The target is a type II toxin-antitoxin system RelE/ParE family toxin from an Anaerolineae bacterium.

Target sequence: MAGYKVVLSKRASKGLARLSPAARRTAEQVIETYLTTTPLTPIPGKTKRLRGKLAYLMQYDLSYGDRLWYWVDQAEHKVYIEYIGPHP

Starting nanobody, numbered sequentially along its chain: EVQLVESGGGLVQAGGSLRLSCAASGFTISNALVYWYRQAPGKEREWVAAIYMDGDTDYADSVKGRFTISRDNSKNTVYLQMNSLKPEDTAVYYCNVLALGKTGSIKTYWGQGTQVTVSS

A model of the two together, with the target as the first chain:
């Protein structure tokens, strides 16, 4: 089964670096276990679509106050992570 | 096997300089996101600097203007030039690599750390 390739934007890369050690471990696990395998399957209480001009983005709730924003290119089998960190 | 080896730490007086090295083996350093972190006794590890695949760099506010991260692809090595050192810079410095694998997964590697001690 083909997985998804995850691509971090520069903004997301900066955000990942600034997370607490525990939050960073959680983000890495989400990337490895969810985003590379079944990123189109919603997880109640964890994932939601953003609103307004950000409606092309999904949010994954990492921990208290931290989130990961992403969108899925099904045609290319890629997941683009646009932001990691606290509520902007 | 992937390995990261930091070196260049030591004891230095406040105001002095050190250059840390992170030598990589088992992968090509230019294909990865490379960070420096540091950890002082009794504190959480904190991010210090980053060099991205395109060569762009970024720094924590506490080190801007004093520290410079750079990469030498021919030596497969990332450097941290630390100038105007302060006692507050005393810590174990770690290089950290996020490599994007062909299968789409992220692989994270940490070096063993190198001690930097700045006396006043």
């Amino acid at each position: 089964m083909a997985g998804y390739k995850v691509v971090l934007s520069k903004r997301a890369s900066k955000g990942l670096a600034r997370l607490s050690p525990a939050a960073r471990r959680t983000a890495e696990q989400v990337i490895e276990t969810y985003l590379t395998t079944t990123p189109l399957t919603p997880i109640p209480g964890k994932t939601k679509r953003l609103r307004g001009k950000l409606a092309y983005l999904m949010q994954y709730d990492l921990s208290y106050g931290d989130r990961l924003w992403y969108w899925v290119d099904q045609a290319e089998h890629k997941v683009y992570i646009e932001y990691i960190g606290p509520h902007p | 096997e992937v390995q990261l080896v930091e070196s260049g730490g030591g004891l230095v007086q406040a105001g002095g300089s050190l250059r840390l090295s992170c030598a990589a083996s088992g992968f090509t350093i230019s294909n990865a996101l490379v960070y420096w972190y540091r950890q002082a006794p009794g504190k959480e590890r904190e991010w210090v600097a980053a060099i991205y695949m395109d060569g762009d760099t970024d720094y924590a506010d506490s080190v801007k203007g004093r520290f410079t991260i750079s990469r030498d692809n021919s030596k497969n090595t990332v450097y941290l030039q630390m100038n105007s050192l302060k006692p507050e810079d005393t810590a174990v410095y770690y290089c950290n690599v996020l490599a994007l694998g062909k299968t789409g997964s992220i692989k994270t590697y940490w070096g063993q750390g190198t001690q930097v001690t700045v006396s006043s």

All structures and binding outcomes here are computed predictions, and none comes from an experiment.

Q: What happens when the binder's CDR3 takes N to W at position 96 and S to Y at position 105?

A: The variant is predicted to bind much more weakly than the starting design, which remains the incumbent. Originally, N96 hydrogen-bonds to target R24 and S105 only grazes target T36. Both replacements are bulkier, but the variant cannot be placed reliably, so neither can be singled out.

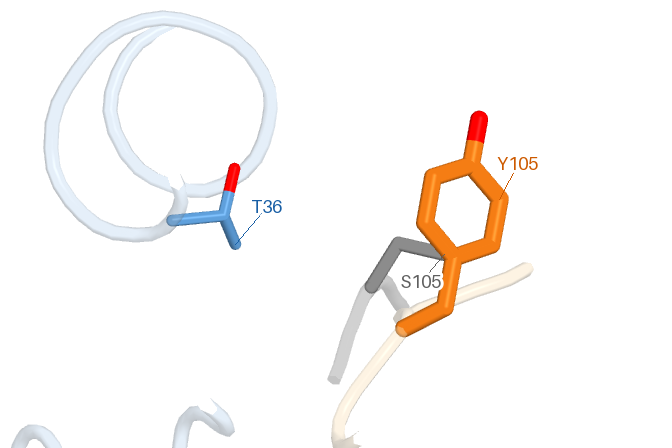
S105Y near target T36, overlaid on the earlier pose, with the old side chain gray, the new one orange and target residues blue. In every panel, a dashed line is a polar contact in that particular model; only those that persist from model to model count as bonds in the text.

Q: How about Y to W at position 35 in CDR1, with T to H at position 108 in CDR3?

A: Predicted binding is far weaker, and the incumbent stands. Y35 hydrogen-bonds to the backbone of target S13 and rests against A17, while T108 skims target R24 and E28. Tryptophan lacks tyrosine's hydroxyl, which may matter, though no dependable pose emerges to confirm it.

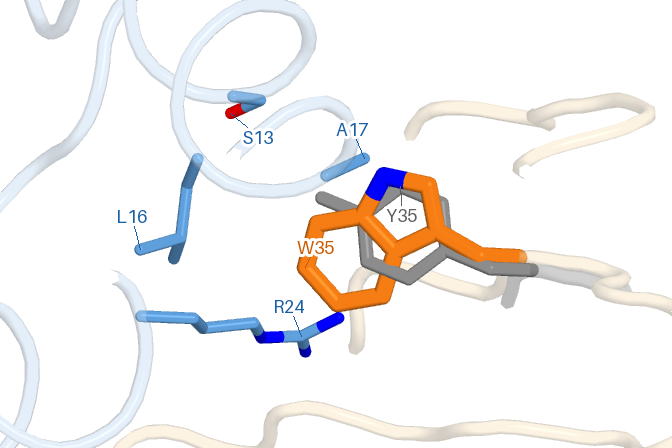
Y35W with target S13, L16, A17 and R24.

Q: What follows from D to Y at position 56 in CDR2 and G to Q at position 104 in CDR3?

A: This variant is expected to bind much more weakly and is dropped. D56 forms a salt bridge with target K10, and G104 makes a backbone-to-backbone hydrogen bond with target V6. The new pose is uncertain, but losing either the negative charge or glycine's flexibility could be costly.

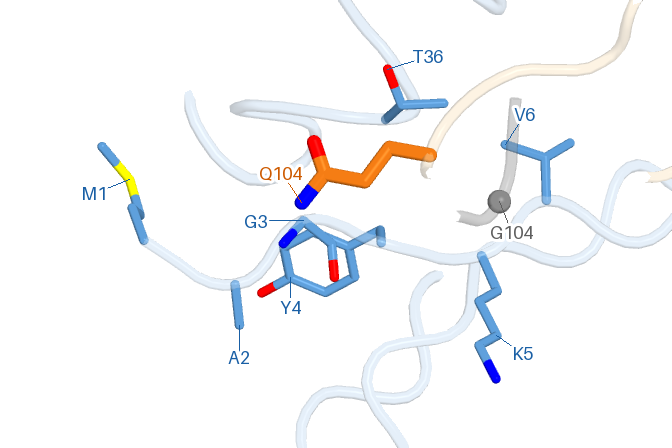
G104Q overlaid on the earlier pose, beside target M1 through V6 and T36.

Q: Suppose N to W at position 96 is paired with T to F at position 108?

A: The pair is predicted to bind more tightly and becomes the incumbent. W96 trades asparagine's hydrogen bond to target R24 for packing against L16, R24 and E28, and hydrogen-bonds to E28. Where threonine made only light contact, F108 lies against target L16, E28, I31 and E32, its backbone hydrogen-bonding to E32.

The rings plausibly cover both the hydrophobic residues and the carbon stems of the charged ones on this helical surface. That seems to outweigh losses elsewhere, including binder D58's salt bridge to target K14. Since W96 also appears in the first variant, its effect evidently depends on its partner.

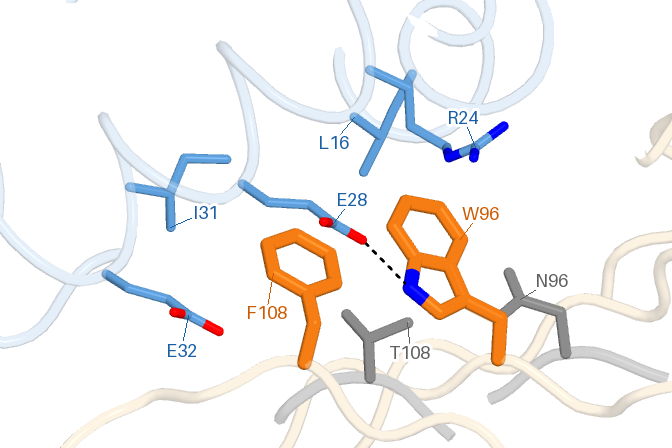
T108F and N96W with target L16, R24, E28, I31 and E32.

Q: What do S to R at position 105 and K to R at position 107 do in CDR3?

A: Much weaker binding is predicted, so neither is kept. S105 has no persistent target contact in the incumbent, and K107 just brushes target E32. Arginine might seem a good partner for that glutamate, but the variant has no trustworthy pose, and the old contacts do not explain the drop.

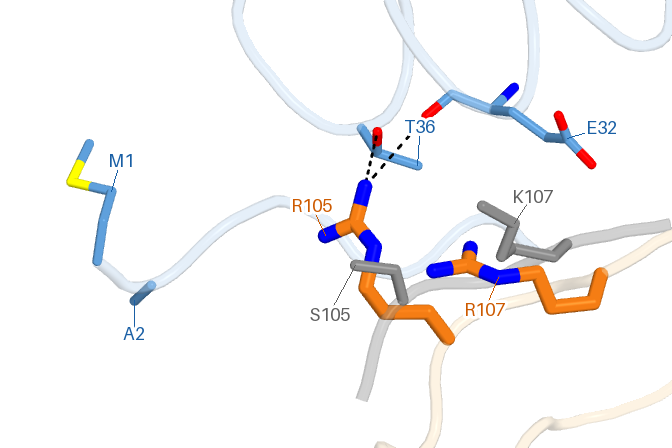
S105R and K107R with target M1, A2, E32 and T36.

Q: How does D to K at position 54 in CDR2 fare alongside I to L at position 106 in CDR3?

A: The variant is modelled to bind far more weakly, leaving the incumbent in place. D54 forms a salt bridge with target K10, and I106 sits against target V6. The new arrangement is unresolved, but the charge reversal is the likelier culprit, since it would set lysine against lysine.

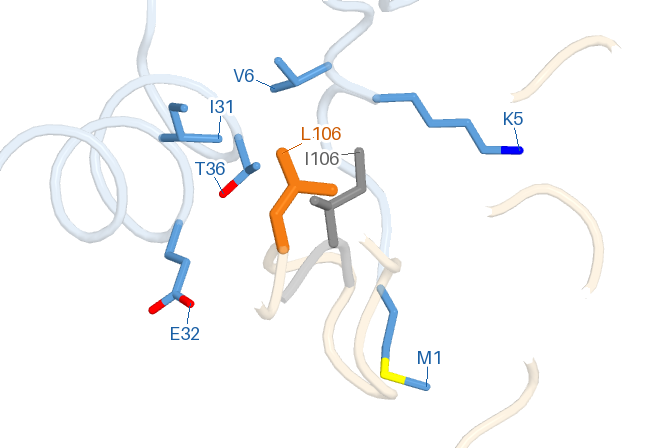
I106L with target M1, K5, V6, I31, E32 and T36.

Q: What if CDR3 takes W to Q at position 96 and T to Q at position 103?

A: It is predicted to bind more weakly, and the incumbent is retained. Q96 keeps the hydrogen bond to target E28 but gives up tryptophan's packing against L16, R24 and E28. Neither residue at 103 holds a lasting contact, and binder L33 loses contact with target L8. The ring's broad surface therefore seems to offer something the hydrogen bond cannot replace.

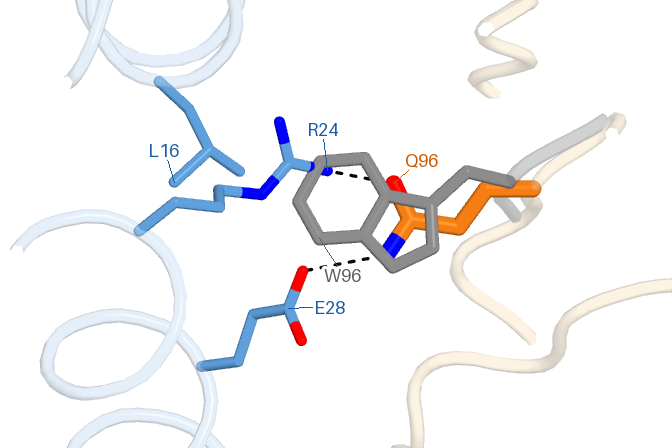
W96Q with target L16, R24 and E28.

Q: What comes of Y to P at position 52 in CDR2 and F to W at position 108?

A: Computed binding is much weaker, and both are discarded. Y52 lies across target K10, S13 and K14, while F108 covers target L16, E28, I31 and E32. Proline could distort CDR2 and tryptophan could crowd the helical surface, but without a credible pose these remain guesses.

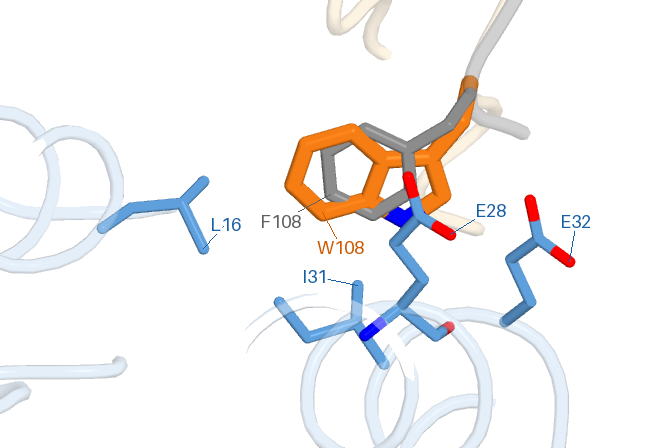
F108W overlaid on the earlier pose, with target L16, E28, I31 and E32.

Q: And Y to L at position 35, together with D to A at position 58 in CDR2?

A: The incumbent stays, as this variant is predicted to bind far more weakly. Y35 hydrogen-bonds to the backbone of target S13 and meets L16 and A17, whereas D58 is only marginally in touch with target K14 and R18. No convincing complex emerges. Like tryptophan earlier, leucine removes the hydroxyl, which hints that this bond matters.

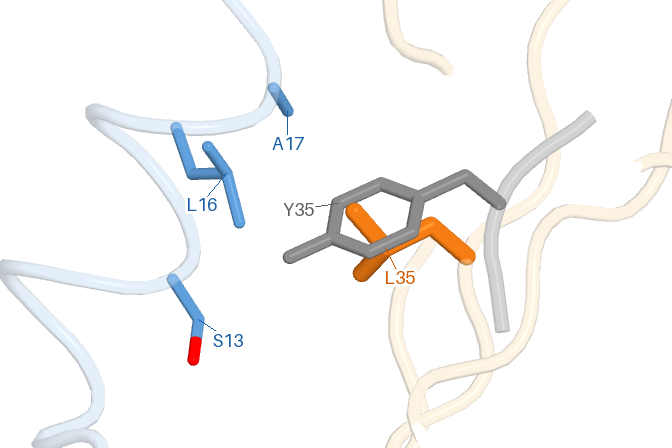
Y35L with target S13, L16 and A17.

Q: What is the effect of L to I at position 33 in CDR1 with S to Y at position 105?

A: This variant is predicted to bind more tightly and takes over as incumbent. Unlike the unengaged serine, Y105 hydrogen-bonds to the backbone of target G3 and spreads over G3, Y4, K5 and T36. I33 only grazes target S13, where leucine pressed against L8 and S13.

The new contacts suggest that tyrosine supplies the gain by reaching the target's N-terminal segment. W96 and Y105 also occur in the first variant, so they apparently need a suitable setting, perhaps one that includes F108.

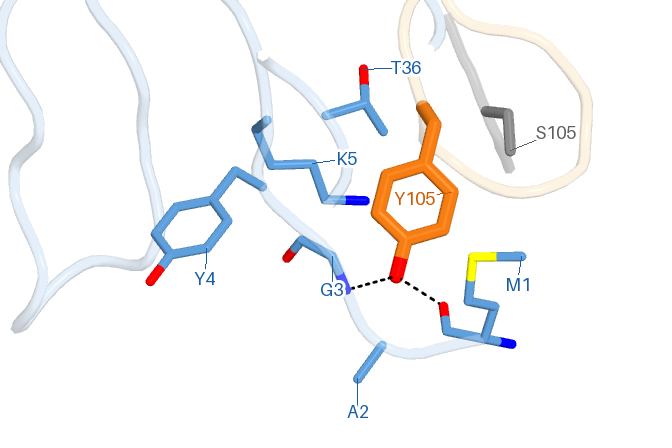
S105Y with target M1 through K5 and T36.

Q: Where do G to D at position 101 and I to L at position 106, both in CDR3, lead?

A: Tighter binding is predicted, and both pass into the new incumbent. Position 101 has no stable target contact before or after. L106 lightly touches target V6, L8 and I31, where isoleucine sat firmly against V6. Binder L98 also loses its packing against target L8, and F108 against target L16. These contacts do not explain the gain, though leucine's acceptance here casts further suspicion on the earlier D54K.

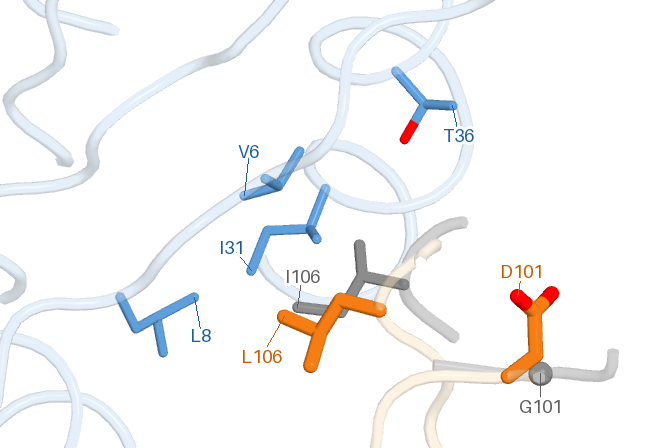
I106L and G101D with target V6, L8, I31 and T36.

Q: What about Y to L at position 52 and F to L at position 108?

A: The variant is expected to bind much more weakly and is set aside. L52 contacts target K10 and S13, where tyrosine contacted S13 and K14. L108 retains target E28 and E32, with a backbone hydrogen bond to E32, but loses I31. Binder E44's salt bridge to target R25 also disappears. Leucine may cover too little surface at either position or both.

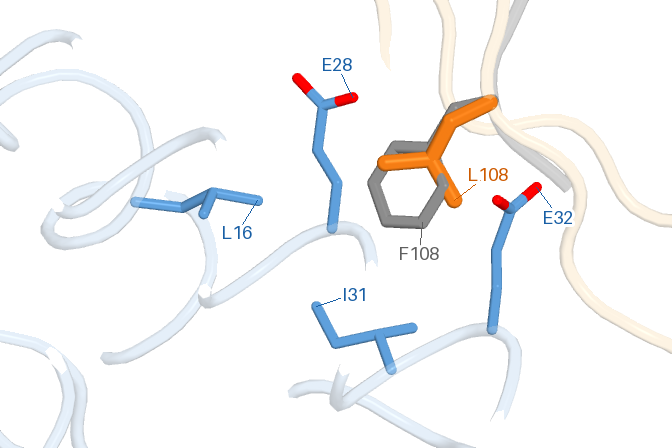
F108L with target L16, E28, I31 and E32.

Q: How does CDR3 respond to L to V at position 98 and T to D at position 103?

A: The result is predicted to bind more tightly and replaces the incumbent. V98 gives up leucine's contact with target L16 and merely skims L8. D103 loses the backbone hydrogen bond to target K5 and stays only loosely beside it. Binder L106 now settles against target V6 and I31, although other contacts fade, including binder Y105's with target Y4. Better seating of L106 or an acid near K5 might help, but the cause is unclear.

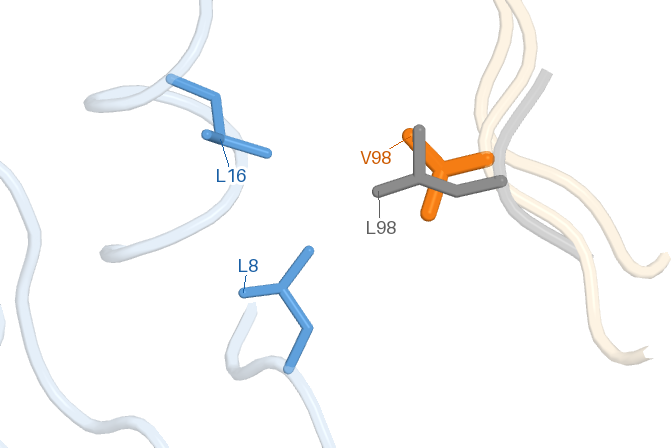
L98V with target L8 and L16.

Q: What happens with L to I at position 106 and F to W at position 108?

A: Predicted binding becomes far weaker, so the incumbent holds. I106 keeps target L8 and I31 but loses V6. W108 retains phenylalanine's contacts and adds target L16 and a hydrogen bond to E32. Broader contact is thus no guarantee of improvement, and the loss at V6 or strain from the larger ring may offset it.

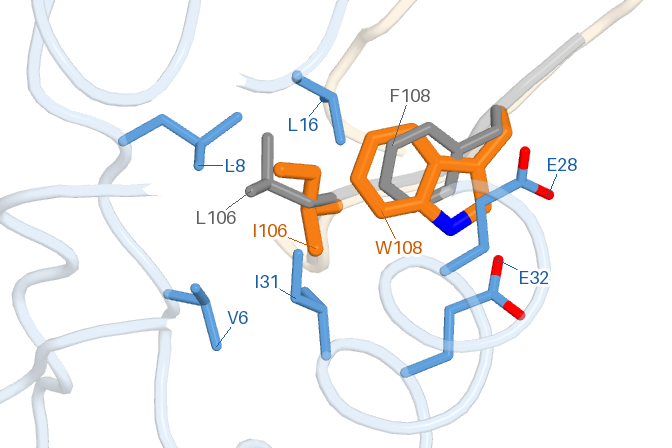
F108W and L106I with target V6, L8, L16, E28, I31 and E32.

Q: What do Y to L at position 105 and K to N at position 107 bring?

A: This variant is modelled to bind much more weakly and is not adopted. L105 keeps only target K5, losing tyrosine's contacts with G3 and T36 and its hydrogen bond to G3. N107 loses lysine's faint contact with target E32. Binder Y37 gains a hydrogen bond to target A17 and binder D58 a salt bridge to target R18, but these apparently cannot compensate.

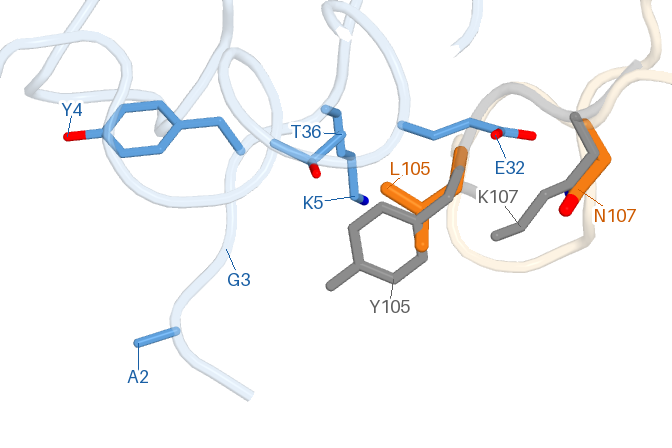
Y105L and K107N with target A2 through K5, E32 and T36.

Q: How do I to H at position 33 and F to D at position 108 fare?

A: Much weaker binding is predicted, and the incumbent is unchanged. I33 brushes target L8 and S13, while F108 rests on target E28, I31 and E32. The variant cannot be positioned with confidence, but aspartate would replace a nonpolar ring with a negative charge beside glutamates, making repulsion a plausible cause.

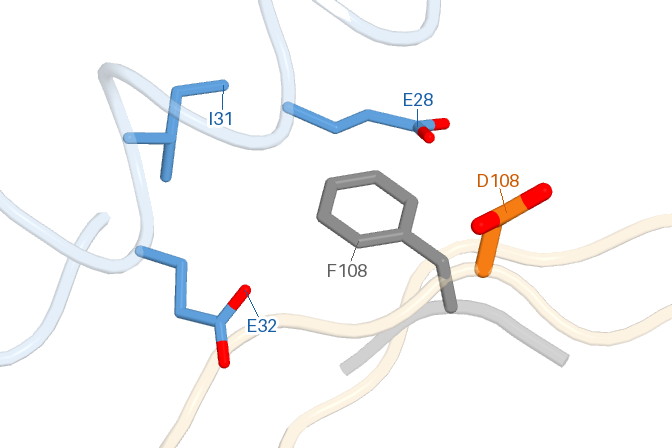
F108D with target E28, I31 and E32.

The best design overall is the variant that introduces V98 and D103. It carries L33I, N96W, L98V, G101D, T103D, S105Y, I106L and T108F, has a confidently modelled interface, and is predicted to bind much more tightly than the start.

Final sequence: EVQLVESGGGLVQAGGSLRLSCAASGFTISNAIVYWYRQAPGKEREWVAAIYMDGDTDYADSVKGRFTISRDNSKNTVYLQMNSLKPEDTAVYYCWVVALDKDGYLKFYWGQGTQVTVSS

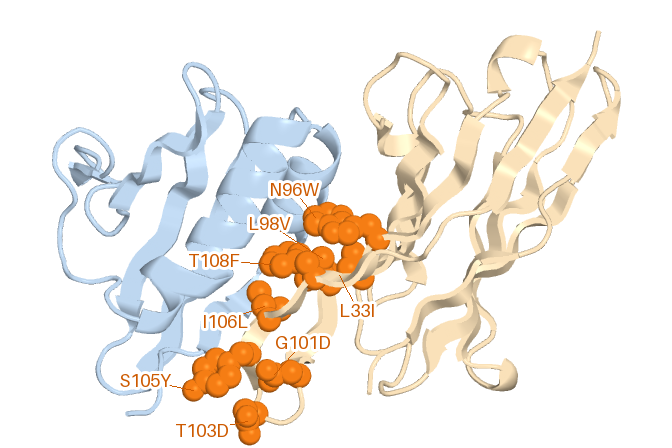
The whole final complex, with the target pale blue, the binder pale orange and side chains that differ from the start as orange spheres.

For this target, the predictions favor an aromatic and hydrophobic CDR3 face. Binder W96 covers target L16, R24 and E28, and binder F108 covers target E28, I31 and E32. Binder L106 meets target V6, L8 and I31, while binder Y105 supplies a ring and a hydrogen bond at target G3.

They also favor keeping binder Y35 for the backbone of target S13, binder Y52 across target K10, S13 and K14, and acids at binder positions 54 and 56 facing target K10. In the framework, E44, W47 and W110 contact target P21, A17/R18 and R24, respectively, though none is varied.

The predictions disfavor positive charge opposite target K10, an acid at binder position 108, smaller replacements for the interface aromatics, and enlarging Y35 or F108 to tryptophan. Because the substitutions all come in pairs, these preferences are inferences, and each may depend on the surrounding residues.